# Variants of a nanobody against the transcriptional antiterminator Rof

The target was the transcriptional antiterminator Rof from the Bacteroidota/Chlorobiota group.

Target sequence: MSDSYRPIDCSLYDHYEAWATLRTVVHLEHVSEDGTPQASEGRIVDLFLRGKEEWLRLDDDTEVRLDRIRSARGIPDASSR

Starting nanobody, numbered sequentially rather than by an antibody scheme: QVQLVESGGGLVQAGGSLRLSCAASGAESSLSAMTWFRQAPGKEREFVAAVDLVGGSTTYLPSVKGRFTISRDNAKNTVYLQMSSLKPEDTAVYYCGGLGADPDNGGILYLYWGQGTQVTVSS

Predicted complex (target, then binder):
């Protein structure tokens, strides 16, 4: 059942790297392997390869395959009160 | 199809200021964020600043924080980069980017690009 992974656009990958380096809290809308919509928030703590597949990990240990992300944006750090 | 058009680049003395503009058209209402990147000759492209188009929060490269300000015109799909206290190391082609889902490719997130505008800071 595994589909071939196509790398995401290099510029988009660089954008995730920038957010990770800057410790920006990101809001992600993505789909699970079975196509179920999900939303996750957190800081990106790792960008890594699993075979040919590009993944990110959030600070709550959520892992998301980059080609499954449908929306991404930086949001304020809720702890900044 | 999202189209992004940059303007406002030019030649400026060190310590000077420029305002770059990026106008989005087409399916721009689907964008979640807009971004400025820059690329100097012989170097890799570098993130500069981004603005969240939902909540309005901003992110900056540390070396430009306090000197550059990204903002959005609420009445138009236009984002600005106000650059001040410019340094020769800021010399680059500046590219505007937009983050949006590609409806023709299953909604996969894509970074749309403009053609770039040259900024040259002389000492």
């Amino acid at each position: 059942m595994s589909d071939s992974y196509r790398p995401i656009d290099c510029s988009l990958y660089d954008h995730y790297e920038a957010w990770a380096t800057l410790r920006t809290v990101v809001h992600l809308e993505h789909v699970s392997e079975d196509g179920t919509p999900q939303a996750s928030e957190g800081r990106i703590v790792d960008l890594f390869l699993r075979g040919k597949e590009e993944w990110l990990r959030l600070d709550d240990d959520t892992e998301v395959r980059l080609d499954r992300i449908r929306s991404a944006r930086g949001i304020p750090d809720a702890s900044s009160r | 199809q999202v189209q992004l058009v940059e303007s406002g680049g030019g030649l400026v003395q060190a310590g000077g200021s420029l305002r770059l503009s990026c106008a989005a058209s087409g399916a721009e209402s689907s964008l979640s964020a807009m971004t400025w990147f820059r690329q100097a000759p012989g170097k890799e492209r570098e993130f500069v600043a981004a603005v969240d188009l939902v909540g309005g929060s901003t992110t900056y490269l540390p070396s430009v924080k306090g000197r550059f300000t990204i903002s959005r015109d609420n009445a138009k799909n236009t984002v600005y980069l106000q650059m001040s206290s410019l340094k020769p190391e800021d010399t680059a082609v500046y590219y505007c980017g937009g983050l949006g889902a590609d409806p023709d490719n299953g909604g996969i997130l894509y970074l749309y690009w403009g053609q770039g505008t040259q900024v040259t800071v002389s000492s």

All structures and binding changes described here were computational predictions, not experimental observations.

## Trial 1: Y110Q

Binder Y110, in CDR3, had no steady contact with the target. The predicted consequence of Y110Q was strengthened binding, and this variant became the working design.

Q110 only grazed target D9 and L12. Elsewhere, binder I108 came to rest against target D67, while binder S57 lost its hydrogen bond to the backbone of target G74. These small changes did not clearly explain the gain.

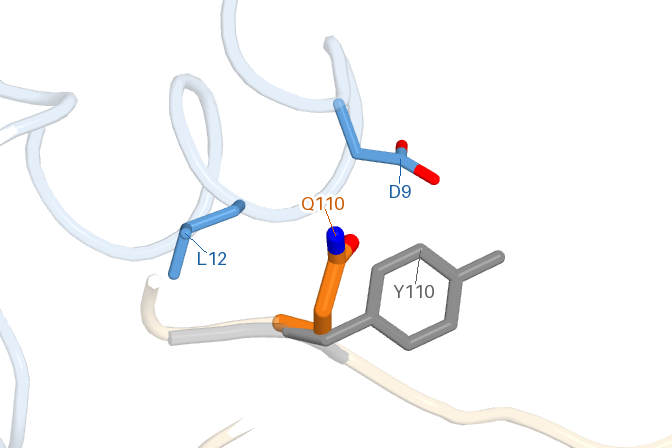
Y110Q, with the old side chain in gray, the new one in orange, and target D9 and L12 in blue. These views use one predicted model apiece and draw its polar contacts as dashes; the text follows the consensus of the predictions, so the two can differ.

## Trial 2: A33M

Binder A33, in CDR1, made only glancing contact with target A72. A33M was predicted to be a large improvement and was carried forward.

The binder shifted, and M33 packed against H15, A18 and W19 on the target helix. Binder S32 traded its hydrogen bond to the backbone of target A72 for one to G74, among other rearrangements. The long, flexible methionine probably filled a largely nonpolar space that alanine could not reach.

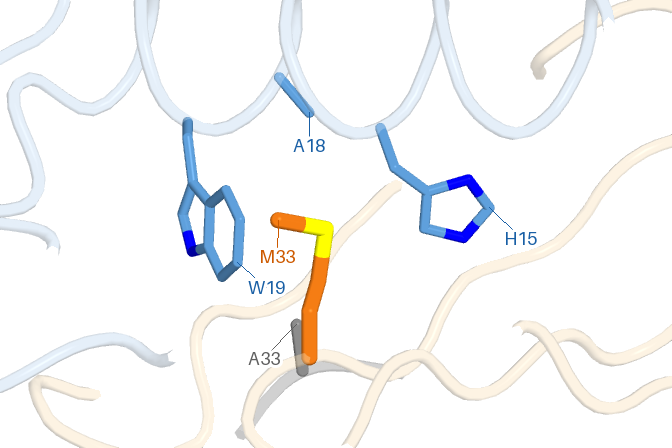
A33M with target H15, A18 and W19, the old binder laid onto the new pose.

## Trial 3: L99N

Binder L99, in CDR3, lay against target L12, H15 and W19. With L99N, predicted affinity declined steeply from that of the working design, which kept leucine.

The variant could not be placed on the target with confidence. A shorter, polar amide was probably a poor substitute among these aliphatic and aromatic side chains.

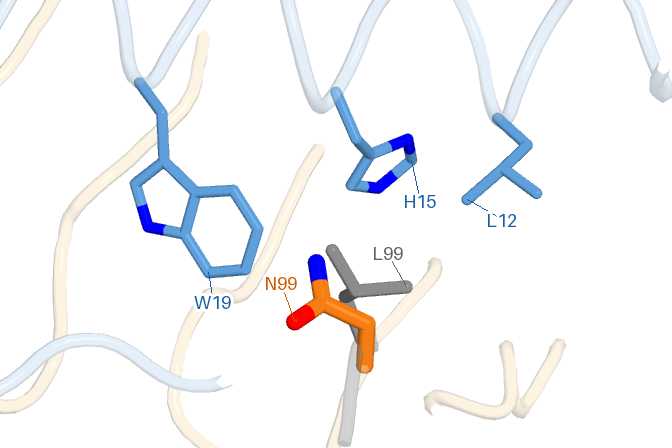
L99N laid onto the earlier pose, with target L12, H15 and W19.

## Trial 4: A50I

Binder A50, in CDR2, just brushed target A18. Modelled binding with A50I worsened greatly, and the edit was dropped.

No reliable pose emerged. One possible reason was that the bulkier, branched isoleucine did not fit so close to the target helix.

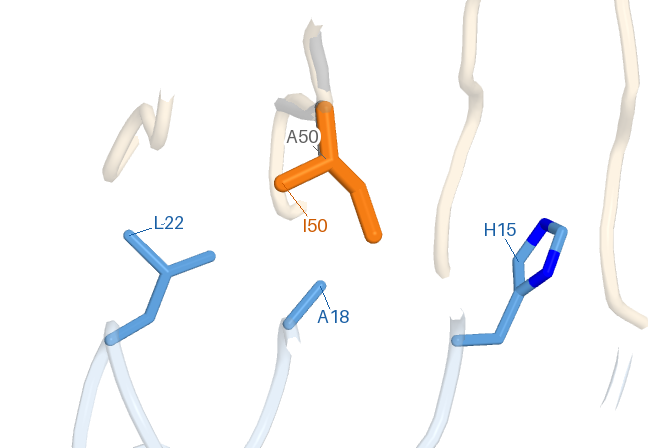
A50I laid onto the earlier pose, with target H15, A18 and L22.

## Trial 5: L99H

Histidine replaced binder L99, which contacted target L12, H15 and W19. Computed binding deteriorated sharply versus the working design, so leucine stayed.

The variant's placement was uncertain. Histidine offered a ring for packing, but like asparagine it was polar, suggesting that the site preferred a hydrophobic side chain.

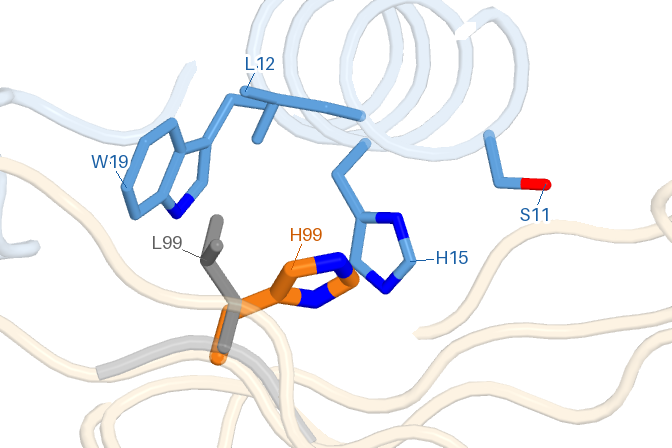
L99H laid onto the earlier pose, with target S11, L12, H15 and W19.

## Trial 6: L109G

Binder L109, in CDR3, packed against target L12, S71 and A72 and shared a backbone-to-backbone hydrogen bond with target R70. L109G was a large predicted loss for binding and was not kept.

G109 only skimmed target I69 and R70. Removing the side chain took away its packing, and the flexibility of glycine may also have loosened the backbone pairing.

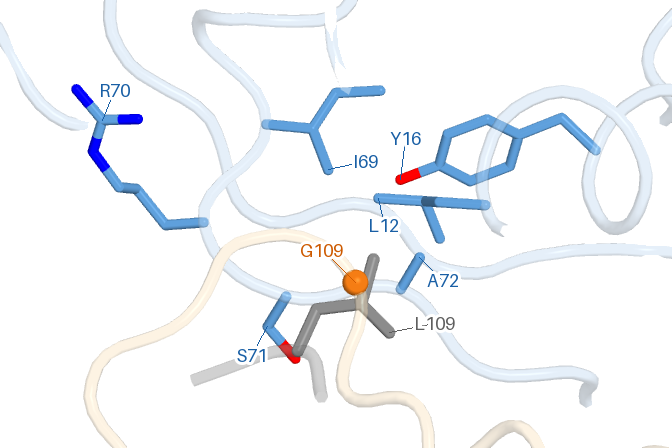
L109G with target L12, Y16, I69, R70, S71 and A72.

## Trial 7: L111Q

Binder L111, in CDR3, rested on target S11, L12 and H15. The predicted consequence of L111Q was greatly weakened binding, and the edit was discarded.

Q111 still packed against target S11 and L12, and it hydrogen-bonded to D9, S11 and the L12 backbone. However, both this position and binder T35 lost contact with target H15. The new hydrogen bonds apparently did not repay that loss or the cost of burying an amide.

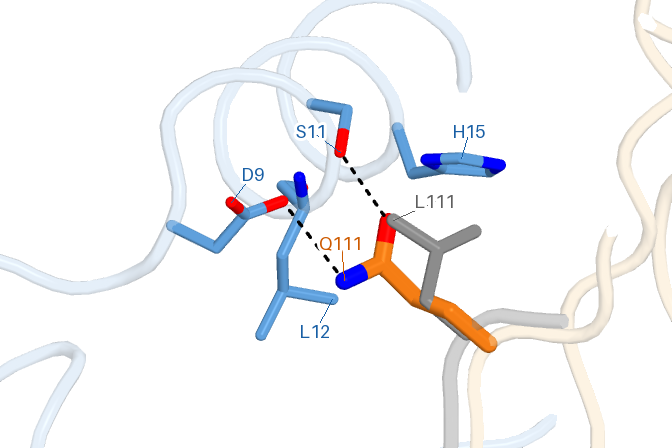
L111Q with target D9, S11, L12 and H15.

## Trial 8: L111Y

Tyrosine replaced the same binder leucine beside target S11, L12 and H15. L111Y was modelled as a severe impairment, leaving the working design unchanged.

No dependable binding arrangement was found. The large, rigid ring may not have fitted the space that leucine occupied.

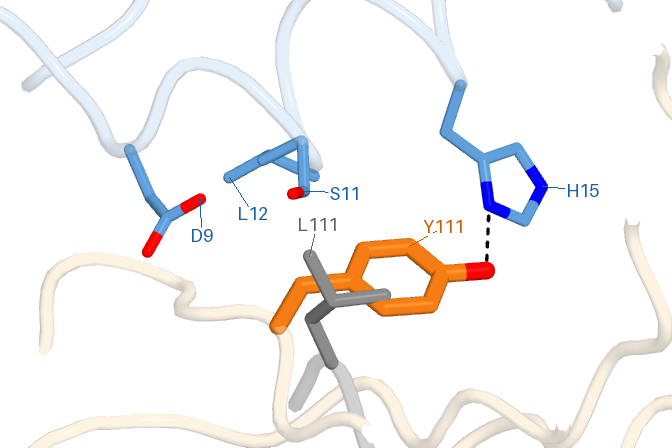
L111Y with target D9, S11, L12 and H15.

## Trial 9: A101S

Binder A101, in CDR3, made no consistent target contact. With A101S, predicted affinity improved over the working design, and the edit was adopted.

S101 lightly touched target strand residues S71 and A72. A little extra reach may have helped, but such faint contacts did not establish the reason.

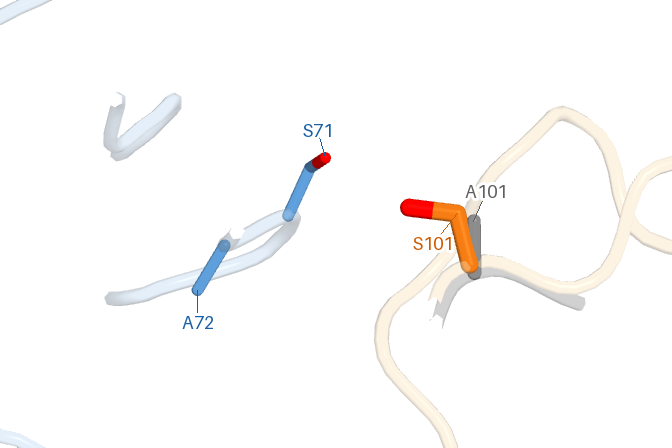
A101S with target S71 and A72.

## Trial 10: T35N

Binder T35, in CDR1, both hydrogen-bonded to target H15 and packed against it. Predicted binding with T35N worsened greatly, so threonine was retained.

The variant had no trustworthy pose. Asparagine could also form hydrogen bonds, but its longer reach and lack of a methyl group probably spoiled the fit to the histidine.

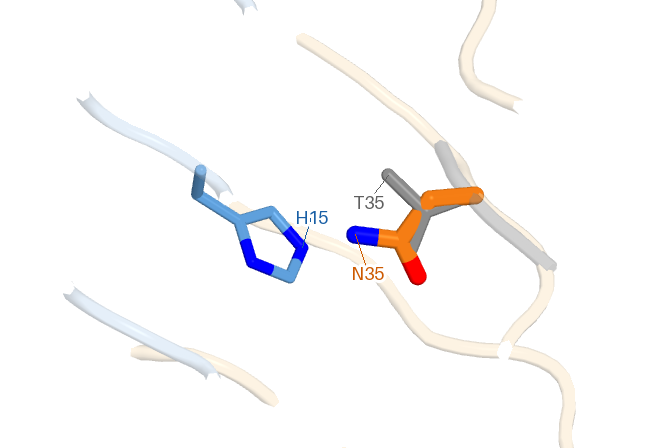
T35N laid onto the earlier pose, with target H15.

## Trial 11: T59S

Binder T59, in CDR2, sat against target A18 and L22. With T59S, computed binding deteriorated sharply versus the working design, and the edit was rejected.

S59 kept contact with target L22 but lost A18. Farther away, binder G107 lost its backbone hydrogen bond to target S71, and binder L111 no longer packed against target L12. The threonine methyl group probably helped seat the binder on the helix.

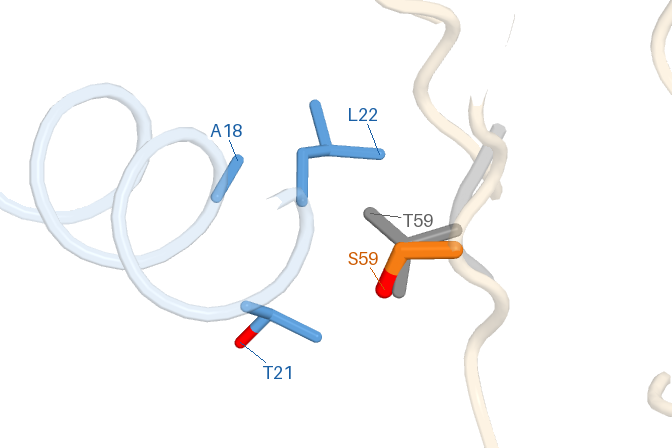
T59S with target A18, T21 and L22.

## Trial 12: L99K

In the working design, binder L99 now packed against target H15 and W19. L99K was a large predicted loss for binding and was set aside.

The variant could not be positioned reliably. Burying a charge was probably costly, consistent with the results for the polar asparagine and histidine.

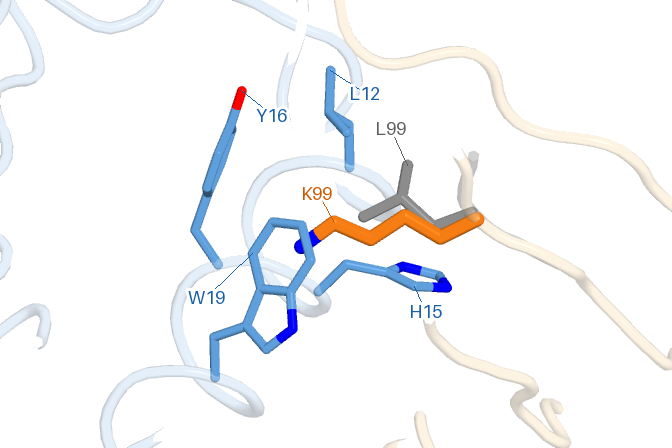
L99K laid onto the earlier pose, with target L12, H15, Y16 and W19.

## Trial 13: L111A

L111A shortened the binder side chain that touched target S11, L12 and H15. The predicted consequence was much weaker binding, so leucine remained.

A111 reached target S11 and L12 but not H15. The pose shifted, and binder M33 lost target H15 and A18 while gaining R73. Together with glutamine and tyrosine, alanine suggested that this site needed a nonpolar side chain of intermediate size.

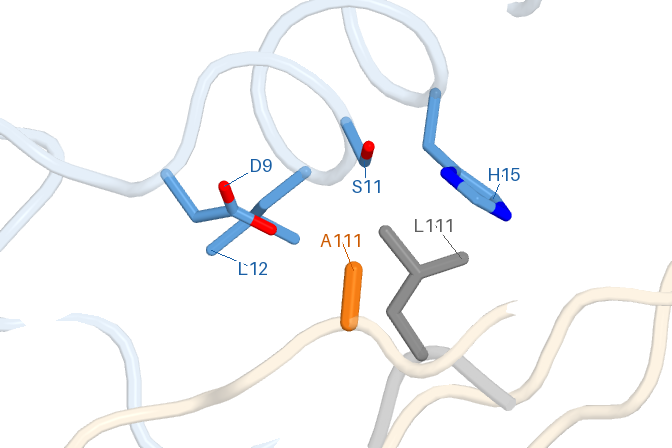
L111A with target D9, S11, L12 and H15.

## Trial 14: L109Q

Binder L109 lay against target S71 and A72 and paired with the R70 backbone. L109Q was predicted to impair binding and was not carried forward.

Q109 kept the backbone bond, packed against target L12 and S71, and hydrogen-bonded to Y16, but it lost A72. Binder G107 also lost its bond to target S71. The penalty was smaller than with glycine, perhaps because glutamine preserved bulk while sacrificing nonpolar character.

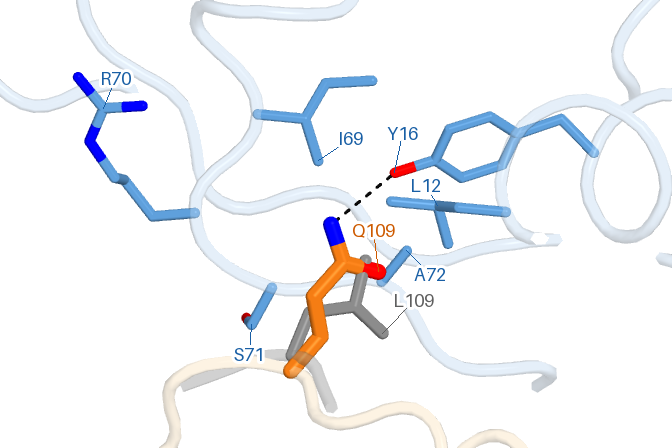
L109Q with target L12, Y16, I69, R70, S71 and A72.

## Trial 15: L111Y

Binder L111, still against target S11, L12 and H15, was changed to tyrosine, this time with A101S present. Predicted affinity declined steeply from that of the working design, and the edit was dropped.

As in trial 8, the pose was unresolved, again suggesting that the ring was too bulky.

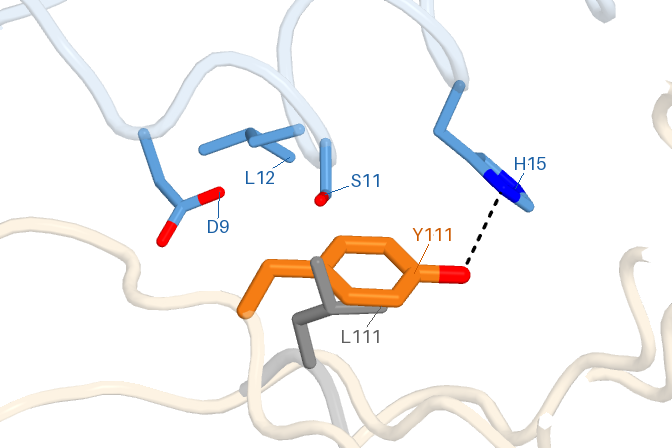
L111Y with target D9, S11, L12 and H15.

## Trial 16: S101I

Binder S101 made faint contact with target S71 and A72. Modelled binding with S101I held about level, and the working design kept serine.

I101 brushed the same two residues, and binder L109 gained packing against target L12. Because isoleucine did about as well, the earlier gain over alanine probably did not depend on the serine hydroxyl.

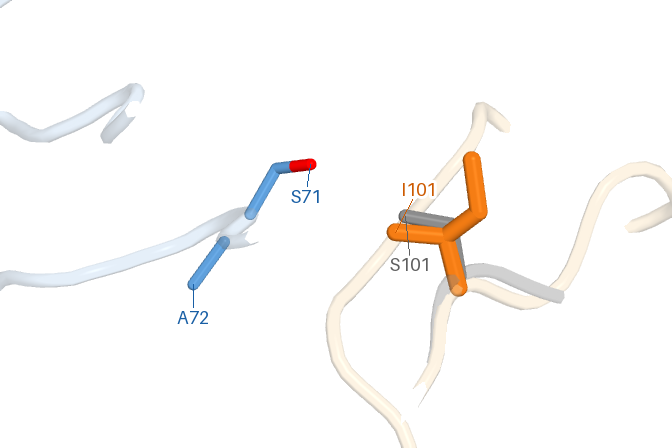
S101I with target S71 and A72.

## Trial 17: I108Y

Binder I108, in CDR3, only grazed target R70. With I108Y, computed binding held roughly steady versus the working design, and isoleucine stayed.

Y108 packed against target R70, while binder S101 took over from L109 in packing against target S71. The added contact may have been too exposed to matter, or offset by that exchange.

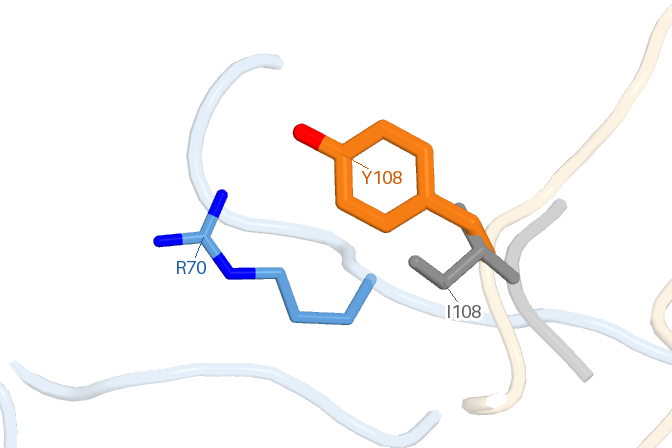
I108Y with target R70.

## Y110Q + A33M + A101S

The best design carried Y110Q + A33M + A101S. It had a confidently modelled interface and was predicted to bind far better than the starting nanobody, with A33M providing the largest step.

Final sequence: QVQLVESGGGLVQAGGSLRLSCAASGAESSLSMMTWFRQAPGKEREFVAAVDLVGGSTTYLPSVKGRFTISRDNAKNTVYLQMSSLKPEDTAVYYCGGLGSDPDNGGILQLYWGQGTQVTVSS

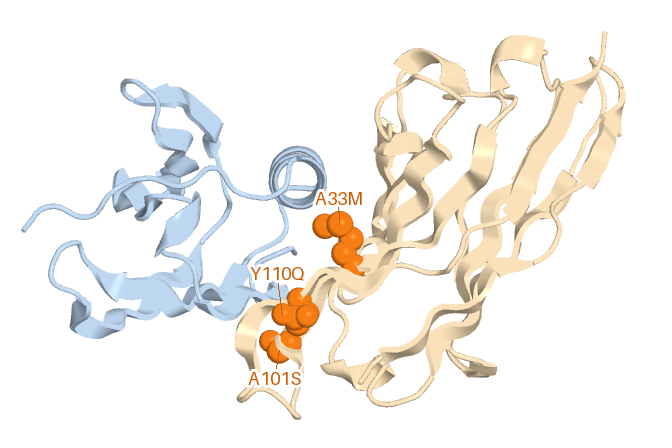
The final complex, with the target in pale blue, the binder in pale orange, and the side chains changed by Y110Q + A33M + A101S as orange spheres.

## What the predictions favored against Rof

The predictions favored close nonpolar packing on the target helix around L12, H15, A18, W19 and L22. On the binder, this meant methionine at 33, leucines at 99 and 111, and alanine rather than bulkier isoleucine at 50. Threonine was preferred at 35, where it hydrogen-bonded to target H15, and at 59, where it packed against A18 and L22. Along the target strand from R70 to A72, binder L109 supplied both packing and backbone pairing.

At the edge of the interface, glutamine was favored over tyrosine at binder position 110, serine or isoleucine suited 101, and either isoleucine or tyrosine served at 108. The predictions argued against polar or charged residues at 99, glycine or glutamine at 109, and a smaller, bulkier or more polar residue at 111. Where new hydrogen bonds came at the expense of a well-packed leucine, predicted binding fell.